Fitting an antibody Fv to a YprB ribonuclease H-like domain

This site asks a binder to cover greasy and aromatic side chains while also satisfying the polar groups among them, including exposed backbone at the ends of helices. The target is a YprB ribonuclease H-like domain-containing protein from Terriglobales. All structures and binding effects here are computed, not measured, and may be mistaken.

Target sequence: MATLVVDTGQDIVGIYSVQSRCFRFYRDQSIARAIRRLQSAHEVITYNGKHYDLEKLGKFAGLSSALPLKGVHSDMRSICWSDRIWGMDLISTYKMHLGDCPTFPDTHEGSVECDCYMTFKLWQLWNETN

Starting Fv: VH: QVQLQQSGPGLVKPSGTLSLTCAVSGASVSSKGIWSWVRQSPGRGLEWIGGILSSGSPLYSPSLKSRVTMSVDQPKNQFSLHLTSVTAADTAVYYCARYGGKDAYWGQGTLVTVSS VL: DIQLTQSPSSLSVSVGDRVTITCRASQAIGLSLAWYQQKPGKAPKLLLYAADKLQSGVPSRFSGSGSGTDFTLTISSLQPEDFATYYCQHGLLRVFFGGGTKVEIK

Co-folded model of the target and the binder:
Amino acid sequence: MATLVVDTGQDIVGIYSVQSRCFRFYRDQSIARAIRRLQSAHEVITYNGKHYDLEKLGKFAGLSSALPLKGVHSDMRSICWSDRIWGMDLISTYKMHLGDCPTFPDTHEGSVECDCYMTFKLWQLWNETN
Amino acid sequence: QVQLQQSGPGLVKPSGTLSLTCAVSGASVSSKGIWSWVRQSPGRGLEWIGGILSSGSPLYSPSLKSRVTMSVDQPKNQFSLHLTSVTAADTAVYYCARYGGKDAYWGQGTLVTVSS
Amino acid sequence: DIQLTQSPSSLSVSVGDRVTITCRASQAIGLSLAWYQQKPGKAPKLLLYAADKLQSGVPSRFSGSGSGTDFTLTISSLQPEDFATYYCQHGLLRVFFGGGTKVEIK
């Protein structure tokens, strides 16, 4: 049973598996494999994916809707904040609860991996306290 | 119900190491929750020192990070605080605490005085 | 880092008075704010969590409100056992405390 953290870049999807502790990139045509992986997962974890990442992946799959998932979707933006709190980006939310994030390469790949890491750590903190 | 019982010396010499232990009953130190240390002094009020997840992953206050270590002893069901190179500014009442989102359990407090 | 600024720093009040204490966060923290009561020589006691949720066993004269950056603790009719210092607090792993508000007998 897979629990997957996902973040999307311009032409990149990054997926971190909580169970296997492995991170993988998907690019261009291989994004179709990332989508199939996400759709078969028991749980998919995002930050604001309800309004961004899943909409973007749905569009990539040729849908007029957000990517449908068979499993649970845990959106850490919705978990950490109410709908009345605007402008709370991932980096600010992470710093509030966990401090400075580690350094990742200043590349598109590094940015996606960093976001997956921060999203995973917020999810981990939530599970420890709830 | 969870109970936290503190132990450790109440007097530490300058430049020495402050060492405190918190014994947990009514729950496993391996269970969910954040195992934390907080101190309180007249000049600074309540000050968070650090906390440790059940996984053993710690996070320390930036102002104390260079001098603080926390650990979990699963067999003894305890967690501990070590603060090195102490000065008179470290004189305070030290509390261990466990946070669980909508509840909090605190130890009884230990006055630690840094004095010759 | 998040600074929590409580006001006032102290109050001189009488039994029966309505007491209002405020806490301002240096940046938005949603509903993630707790209130503690502390009496001399004792550990802090949790009163409210998630801004307005009353902890079990806390009298209903205590209430909380606010979201984002501005939060309020209210005691509707002060009782003799309510003379204490009150702290706001944010966070679970990284924890931030307000400076406290001492509520004293007039």

Numbering runs sequentially along each chain. H: and L: mark the binder's heavy and light chains, and residues without a prefix are the target's.

In the starting model, CDR-H1 and CDR-H2 meet the target's C-terminal helix, with H:Lys32, H:Gly33 and H:Ser54 hydrogen-bonding to Asn127 or Glu128. The light chain gathers around Met96 on another helix, and L:Arg94 lies along the stretch from Lys95 to Gly99.

1. H:p.Gly101Thr is predicted to bind more tightly than the starting design. The glycine in CDR-H3 only grazes Thr129. Threonine packs against Thr129 and Asn130 and hydrogen-bonds to both, including a backbone-to-backbone bond with Thr129. A small polar side chain seems well suited to the exposed end of the target chain. This variant becomes the current lead.

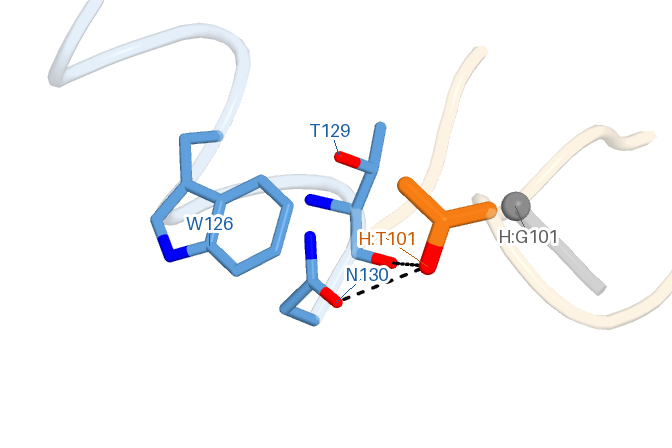
H:p.Gly101Thr beside Trp126, Thr129 and Asn130, with the old side chain gray, the new one orange and target residues blue. The close-ups each come from a single predicted structure, whose polar contacts are dashed; the description keeps to bonds found in a majority of the models.

2. H:p.Gly33Arg comes out far behind the current lead in the prediction. This CDR-H1 glycine pairs its backbone with that of Glu128, and with arginine the complex cannot be modelled reliably. Although a positive charge near glutamate looks attractive, so close an approach probably leaves no room for a large side chain.

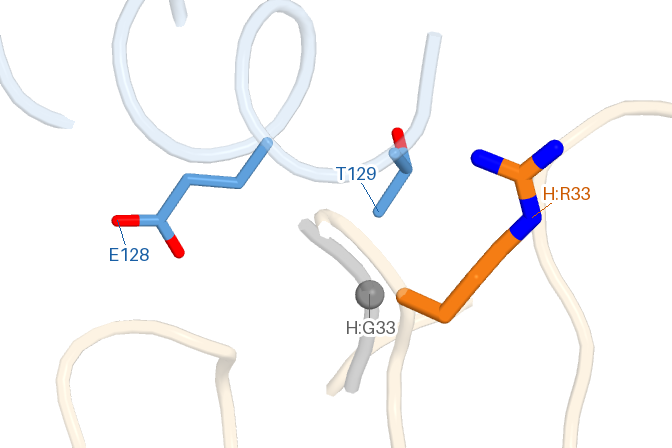
H:p.Gly33Arg with Glu128 and Thr129.

3. L:p.Gly30Tyr/L:p.Arg94Thr gives a large predicted loss. In the current lead, L:Gly30 in CDR-L1 just brushes Trp81 and Ile85, while L:Arg94 in CDR-L3 bonds to the Lys95 backbone and rests on His97, Leu98 and Gly99. The variant has no dependable pose. Threonine is probably too short to replace arginine, but the two swaps cannot be judged separately.

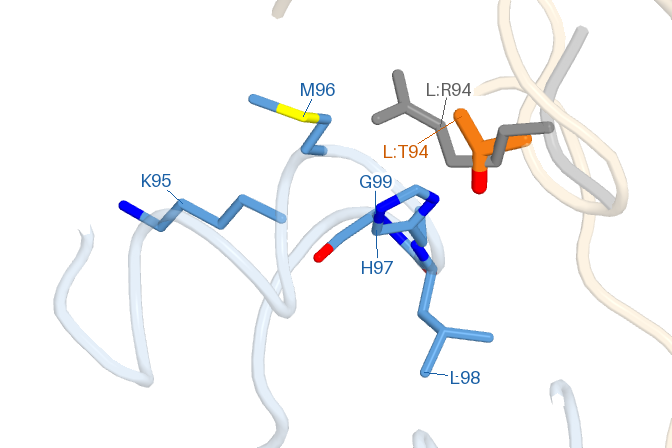
L:p.Arg94Thr with the target stretch from Lys95 to Gly99.

4. L:p.Leu93Ala/L:p.Arg94Ser is predicted to destabilize the complex severely. L:Leu93 makes only glancing contact with His97, Leu98 and Leu125, and shortening it together with the arginine leaves the binding mode uncertain. Removal of L:Arg94 is common to this variant and the previous one. That suggests its reach and charge matter where a helix ends and exposes backbone carbonyls, though neither variant isolates it.

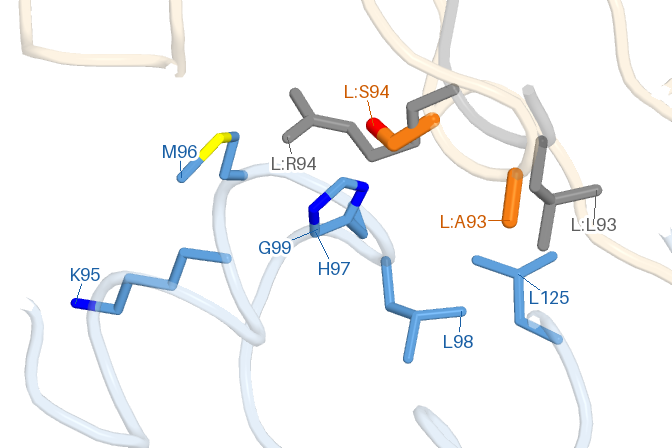
L:p.Leu93Ala/L:p.Arg94Ser with Lys95 to Gly99 and Leu125.

5. H:p.Leu53Met/L:p.Ser32Tyr comes out ahead in the prediction. In CDR-H2, methionine keeps the leucine's packing on Leu125 and Glu128, though not on Gln124. In CDR-L1, the serine has no consistent partner, whereas tyrosine reaches across to bond with the Ile79 backbone and pack on Cys80. That added reach is a plausible source of the gain, but either swap may contribute. Both enter the current lead.

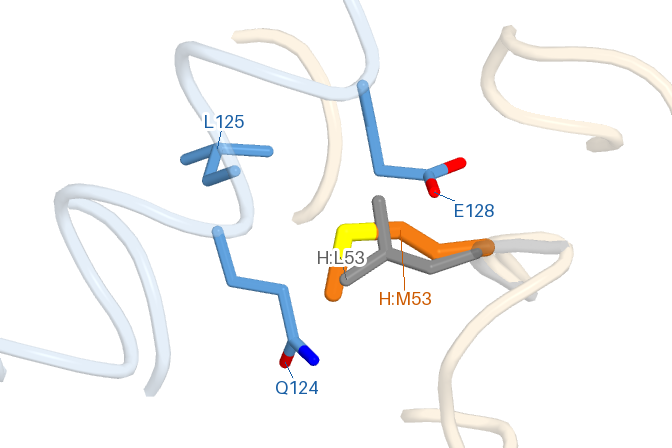
H:p.Leu53Met with Gln124, Leu125 and Glu128.

6. H:p.Met53Phe is predicted to diminish binding. Phenylalanine stays on Glu128 but loses Leu125. Hydrogen bonds appear from H:Gly33 to Glu128 and from L:Tyr32 to Cys80, while those from H:Ser55 to Glu128 and from H:Thr101 to the Thr129 backbone go, as does the packing of H:Leu59 on Leu98. A rigid ring apparently fits this helix face less well than a flexible chain and unsettles its neighbours.

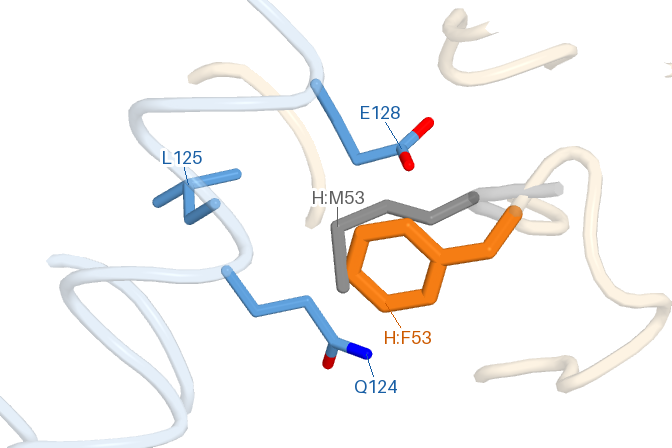
H:p.Met53Phe with Gln124, Leu125 and Glu128.

7. With H:p.Lys32Asn/H:p.Gly100Gln, the predicted loss is large. H:Lys32 in CDR-H1 bonds to the Asn127 backbone and lies against Glu128, while H:Gly100 in CDR-H3 scarcely meets Thr129. No trustworthy pose emerges for the variant. Asparagine gives up both length and positive charge beside an acidic helix end, which could be costly, but the glutamine may share the blame.

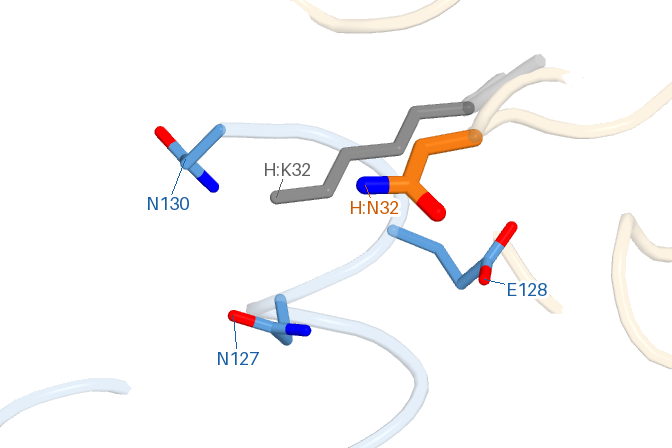
H:p.Lys32Asn, laid onto the earlier design's pose, with Asn127, Glu128 and Asn130.

8. H:p.Lys32Tyr is predicted to bind far more weakly. Again the model finds no convincing arrangement, and this time the lysine swap alone is responsible. Tyrosine is long and can donate a hydrogen bond, but it is stiff and neutral. I infer that the site around Asn127 and Glu128 prefers a flexible, positively charged partner.

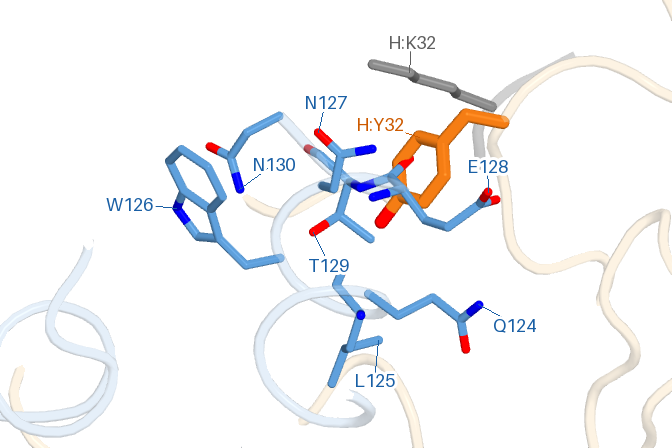
H:p.Lys32Tyr, laid onto the earlier design's pose, with the target from Gln124 to Asn130.

9. L:p.Gly30Tyr/L:p.His90Trp brings a large predicted gain. Where glycine offers almost nothing, L:Tyr30 spreads over Cys80, Trp81, Ser82 and Ile85. In CDR-L3, L:Trp90 keeps the histidine's contact with Met96 and adds His97. Covering these largely nonpolar surfaces seems to outweigh losing the L:Tyr32 bond to Ile79 and the packing of H:Thr101 on Asn130. Both swaps join the current lead, and the credit cannot be divided. Since L:Tyr30 is accommodated here, the arginine swap looks the likelier culprit in variant 3.

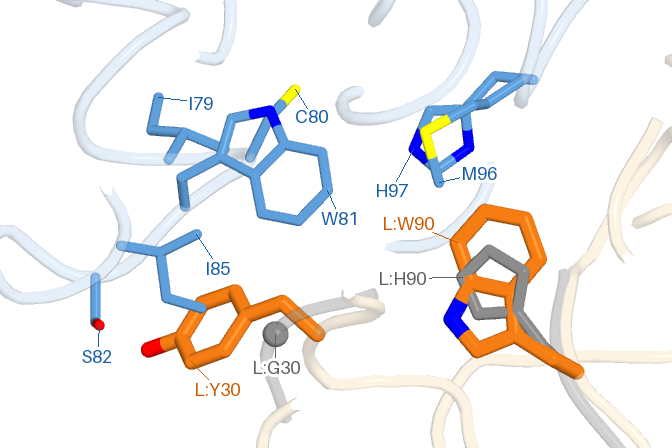
L:p.Gly30Tyr/L:p.His90Trp with Ile79 to Ser82, Ile85, Met96 and His97.

10. H:p.Met53Tyr/L:p.Tyr30Ser falls behind in the prediction. H:Tyr53 packs on Gln124, Leu125 and Glu128 and hydrogen-bonds to Gln124, although H:Ser54 loses a backbone bond to Glu128. L:Ser30 retains only Trp81 from the tyrosine's broad footprint. New contacts with Met96 from L:Ile29 and L:Arg94 do not make up the difference. Uncovering the Trp81 loop is a likely cost, and a ring at heavy-chain position 53 may be another.

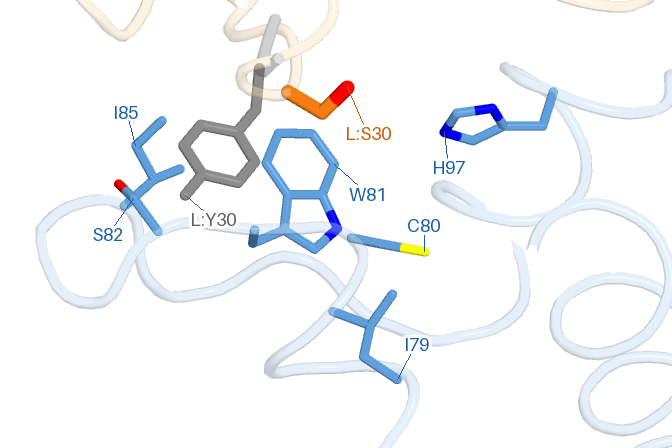
L:p.Tyr30Ser with Ile79 to Ser82, Ile85 and His97.

11. H:p.Lys32Gln/L:p.Ile29Tyr is predicted to diminish binding sharply. Glutamine preserves the lysine's contacts with Asn127 and Glu128, but not its charge. L:Ile29 in CDR-L1 lightly touches Trp81, Ile85 and Met96, and its replacement packs on Trp81. The binder shifts, however, pulling L:Tyr30 off Cys80 and Trp81 and L:Arg94 off Gly99. The new ring may displace its neighbour, and the missing charge may add to the loss.

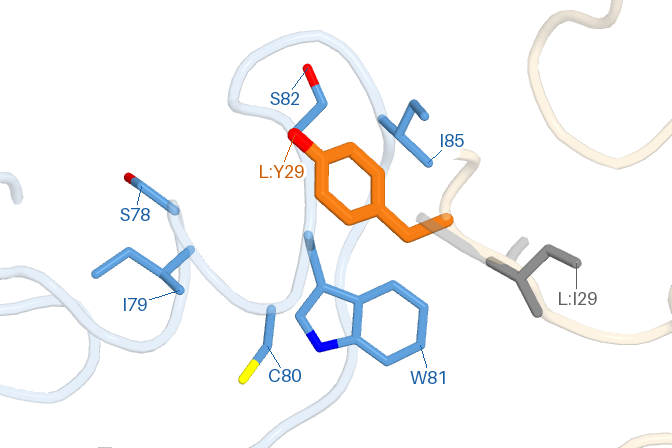
L:p.Ile29Tyr, with the old binder laid onto the new pose, beside Ser78 to Ser82 and Ile85.

12. L:p.Leu31Glu/L:p.Leu92Ser also comes out far behind in the prediction. Glutamate in CDR-L1, like the leucine before it, only skims Ile79, and now Ser82 too. In CDR-L3, serine reduces the leucine's packing on Thr129 to faint contact with Thr129 and Leu125. L:Ala28 gains Trp86 and L:Tyr32 bonds to Thr129, while L:Tyr30 trades Cys80 and Ile85 for Arg84. Replacing these leucines with polar residues may remove support that keeps the light-chain loops seated.

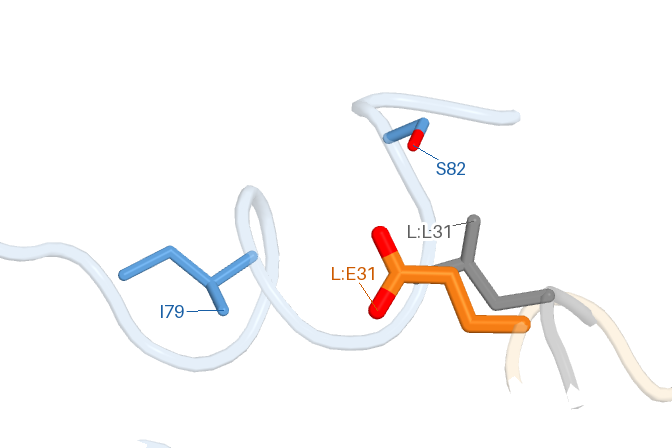
L:p.Leu31Glu with Ile79 and Ser82.

13. H:p.Gly100Arg is predicted to stabilize the complex. The glycine has no lasting contact, whereas arginine packs on Thr129, taking over that role from H:Thr101. L:Arg94 gains a bond to the Met96 backbone, and H:Ser54 loses its backbone bond to Glu128. A positive charge may suit the target's acidic C-terminal end, though no salt bridge is seen and the contacts only partly explain the gain. This variant becomes the current lead.

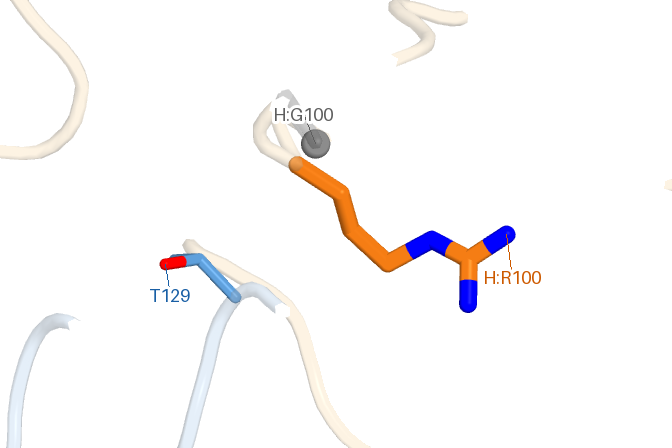
H:p.Gly100Arg with Thr129.

14. H:p.Leu59Asp/L:p.Tyr30Ser is predicted to bind more weakly. H:Leu59 in CDR-H2 rests on Leu98, which aspartate hardly reaches, and L:Ser30 again keeps only Trp81. L:Arg94 also loses its bonds to the Lys95 and Met96 backbone. H:Ser55, L:Ile29 and L:Tyr32 pick up Glu128, Met96 and Ile79, respectively, without compensating. Both swaps strip away hydrophobic cover, so either could account for the result.

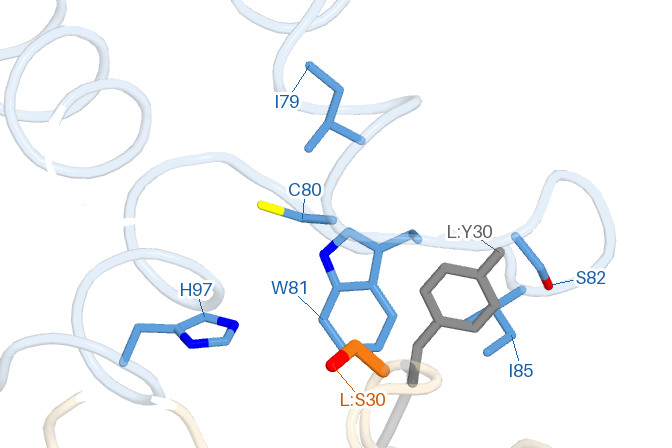
L:p.Tyr30Ser with Ile79 to Ser82, Ile85 and His97.

15. H:p.Leu59Phe/L:p.Tyr30Asn gives a predicted loss. Phenylalanine maintains the contact with Leu98. Asparagine stays on Trp81 and hydrogen-bonds to His97 and the Cys80 backbone, but gives up the tyrosine's packing on Cys80, Ser82 and Ile85. Polar bonds seem a poor substitute for a broad ring here. Every variant that removes L:Tyr30 falls behind, although each also carries a heavy-chain swap.

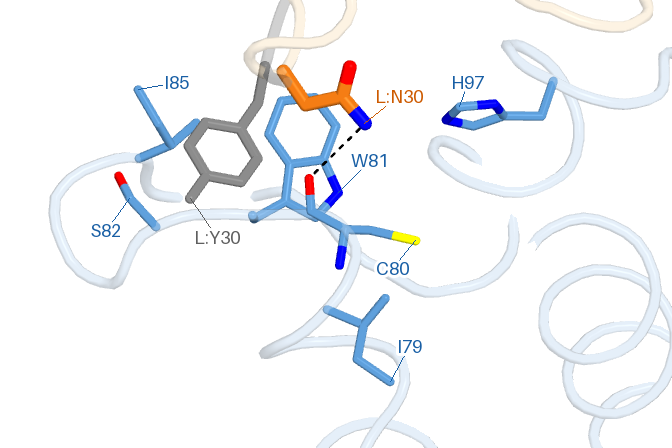
L:p.Tyr30Asn with Ile79 to Ser82, Ile85 and His97.

The best design overall is variant 13, which has a confidently modelled interface and is predicted to bind far more tightly than the start. It carries H:p.Leu53Met/H:p.Gly100Arg/H:p.Gly101Thr and L:p.Gly30Tyr/L:p.Ser32Tyr/L:p.His90Trp.

Final Fv: VH: QVQLQQSGPGLVKPSGTLSLTCAVSGASVSSKGIWSWVRQSPGRGLEWIGGIMSSGSPLYSPSLKSRVTMSVDQPKNQFSLHLTSVTAADTAVYYCARYRTKDAYWGQGTLVTVSS VL: DIQLTQSPSSLSVSVGDRVTITCRASQAIYLYLAWYQQKPGKAPKLLLYAADKLQSGVPSRFSGSGSGTDFTLTISSLQPEDFATYYCQWGLLRVFFGGGTKVEIK

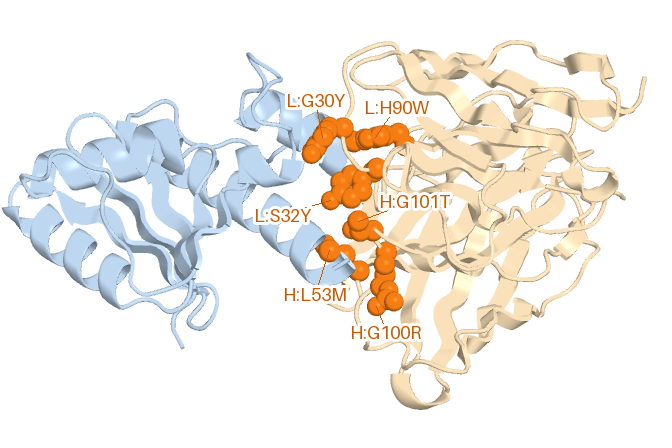
The whole final complex, with the target pale blue, the binder pale orange and side chains that differ from the start as orange spheres.

At the target's C-terminal end, the predictions favor polar and basic partners: H:Lys32 at Asn127, Glu128 and Asn130, H:Ser54 at Glu128, H:Arg100 on Thr129, and H:Thr101 bonding to Thr129 and Asn130. H:Gly33 allows close backbone pairing, and flexible H:Met53 fits against Leu125.

Elsewhere they favor broad packing, with L:Tyr30 over the Trp81 loop, L:Trp90 on Met96 and His97, and L:Tyr32 finally settling on His97. H:Leu59 covers Leu98, L:Leu92 covers Thr129, and the long L:Arg94 bonds to the Lys95 and Met96 backbone.

The clearest things to avoid, each tested alone, are arginine in place of H:Gly33, tyrosine in place of H:Lys32 and phenylalanine in place of H:Met53. Paired swaps also argue against shortening L:Arg94 or L:Tyr30, enlarging L:Ile29 and making the interface leucines polar. In these models, an extra hydrogen bond seldom repays the loss of well-fitted packing.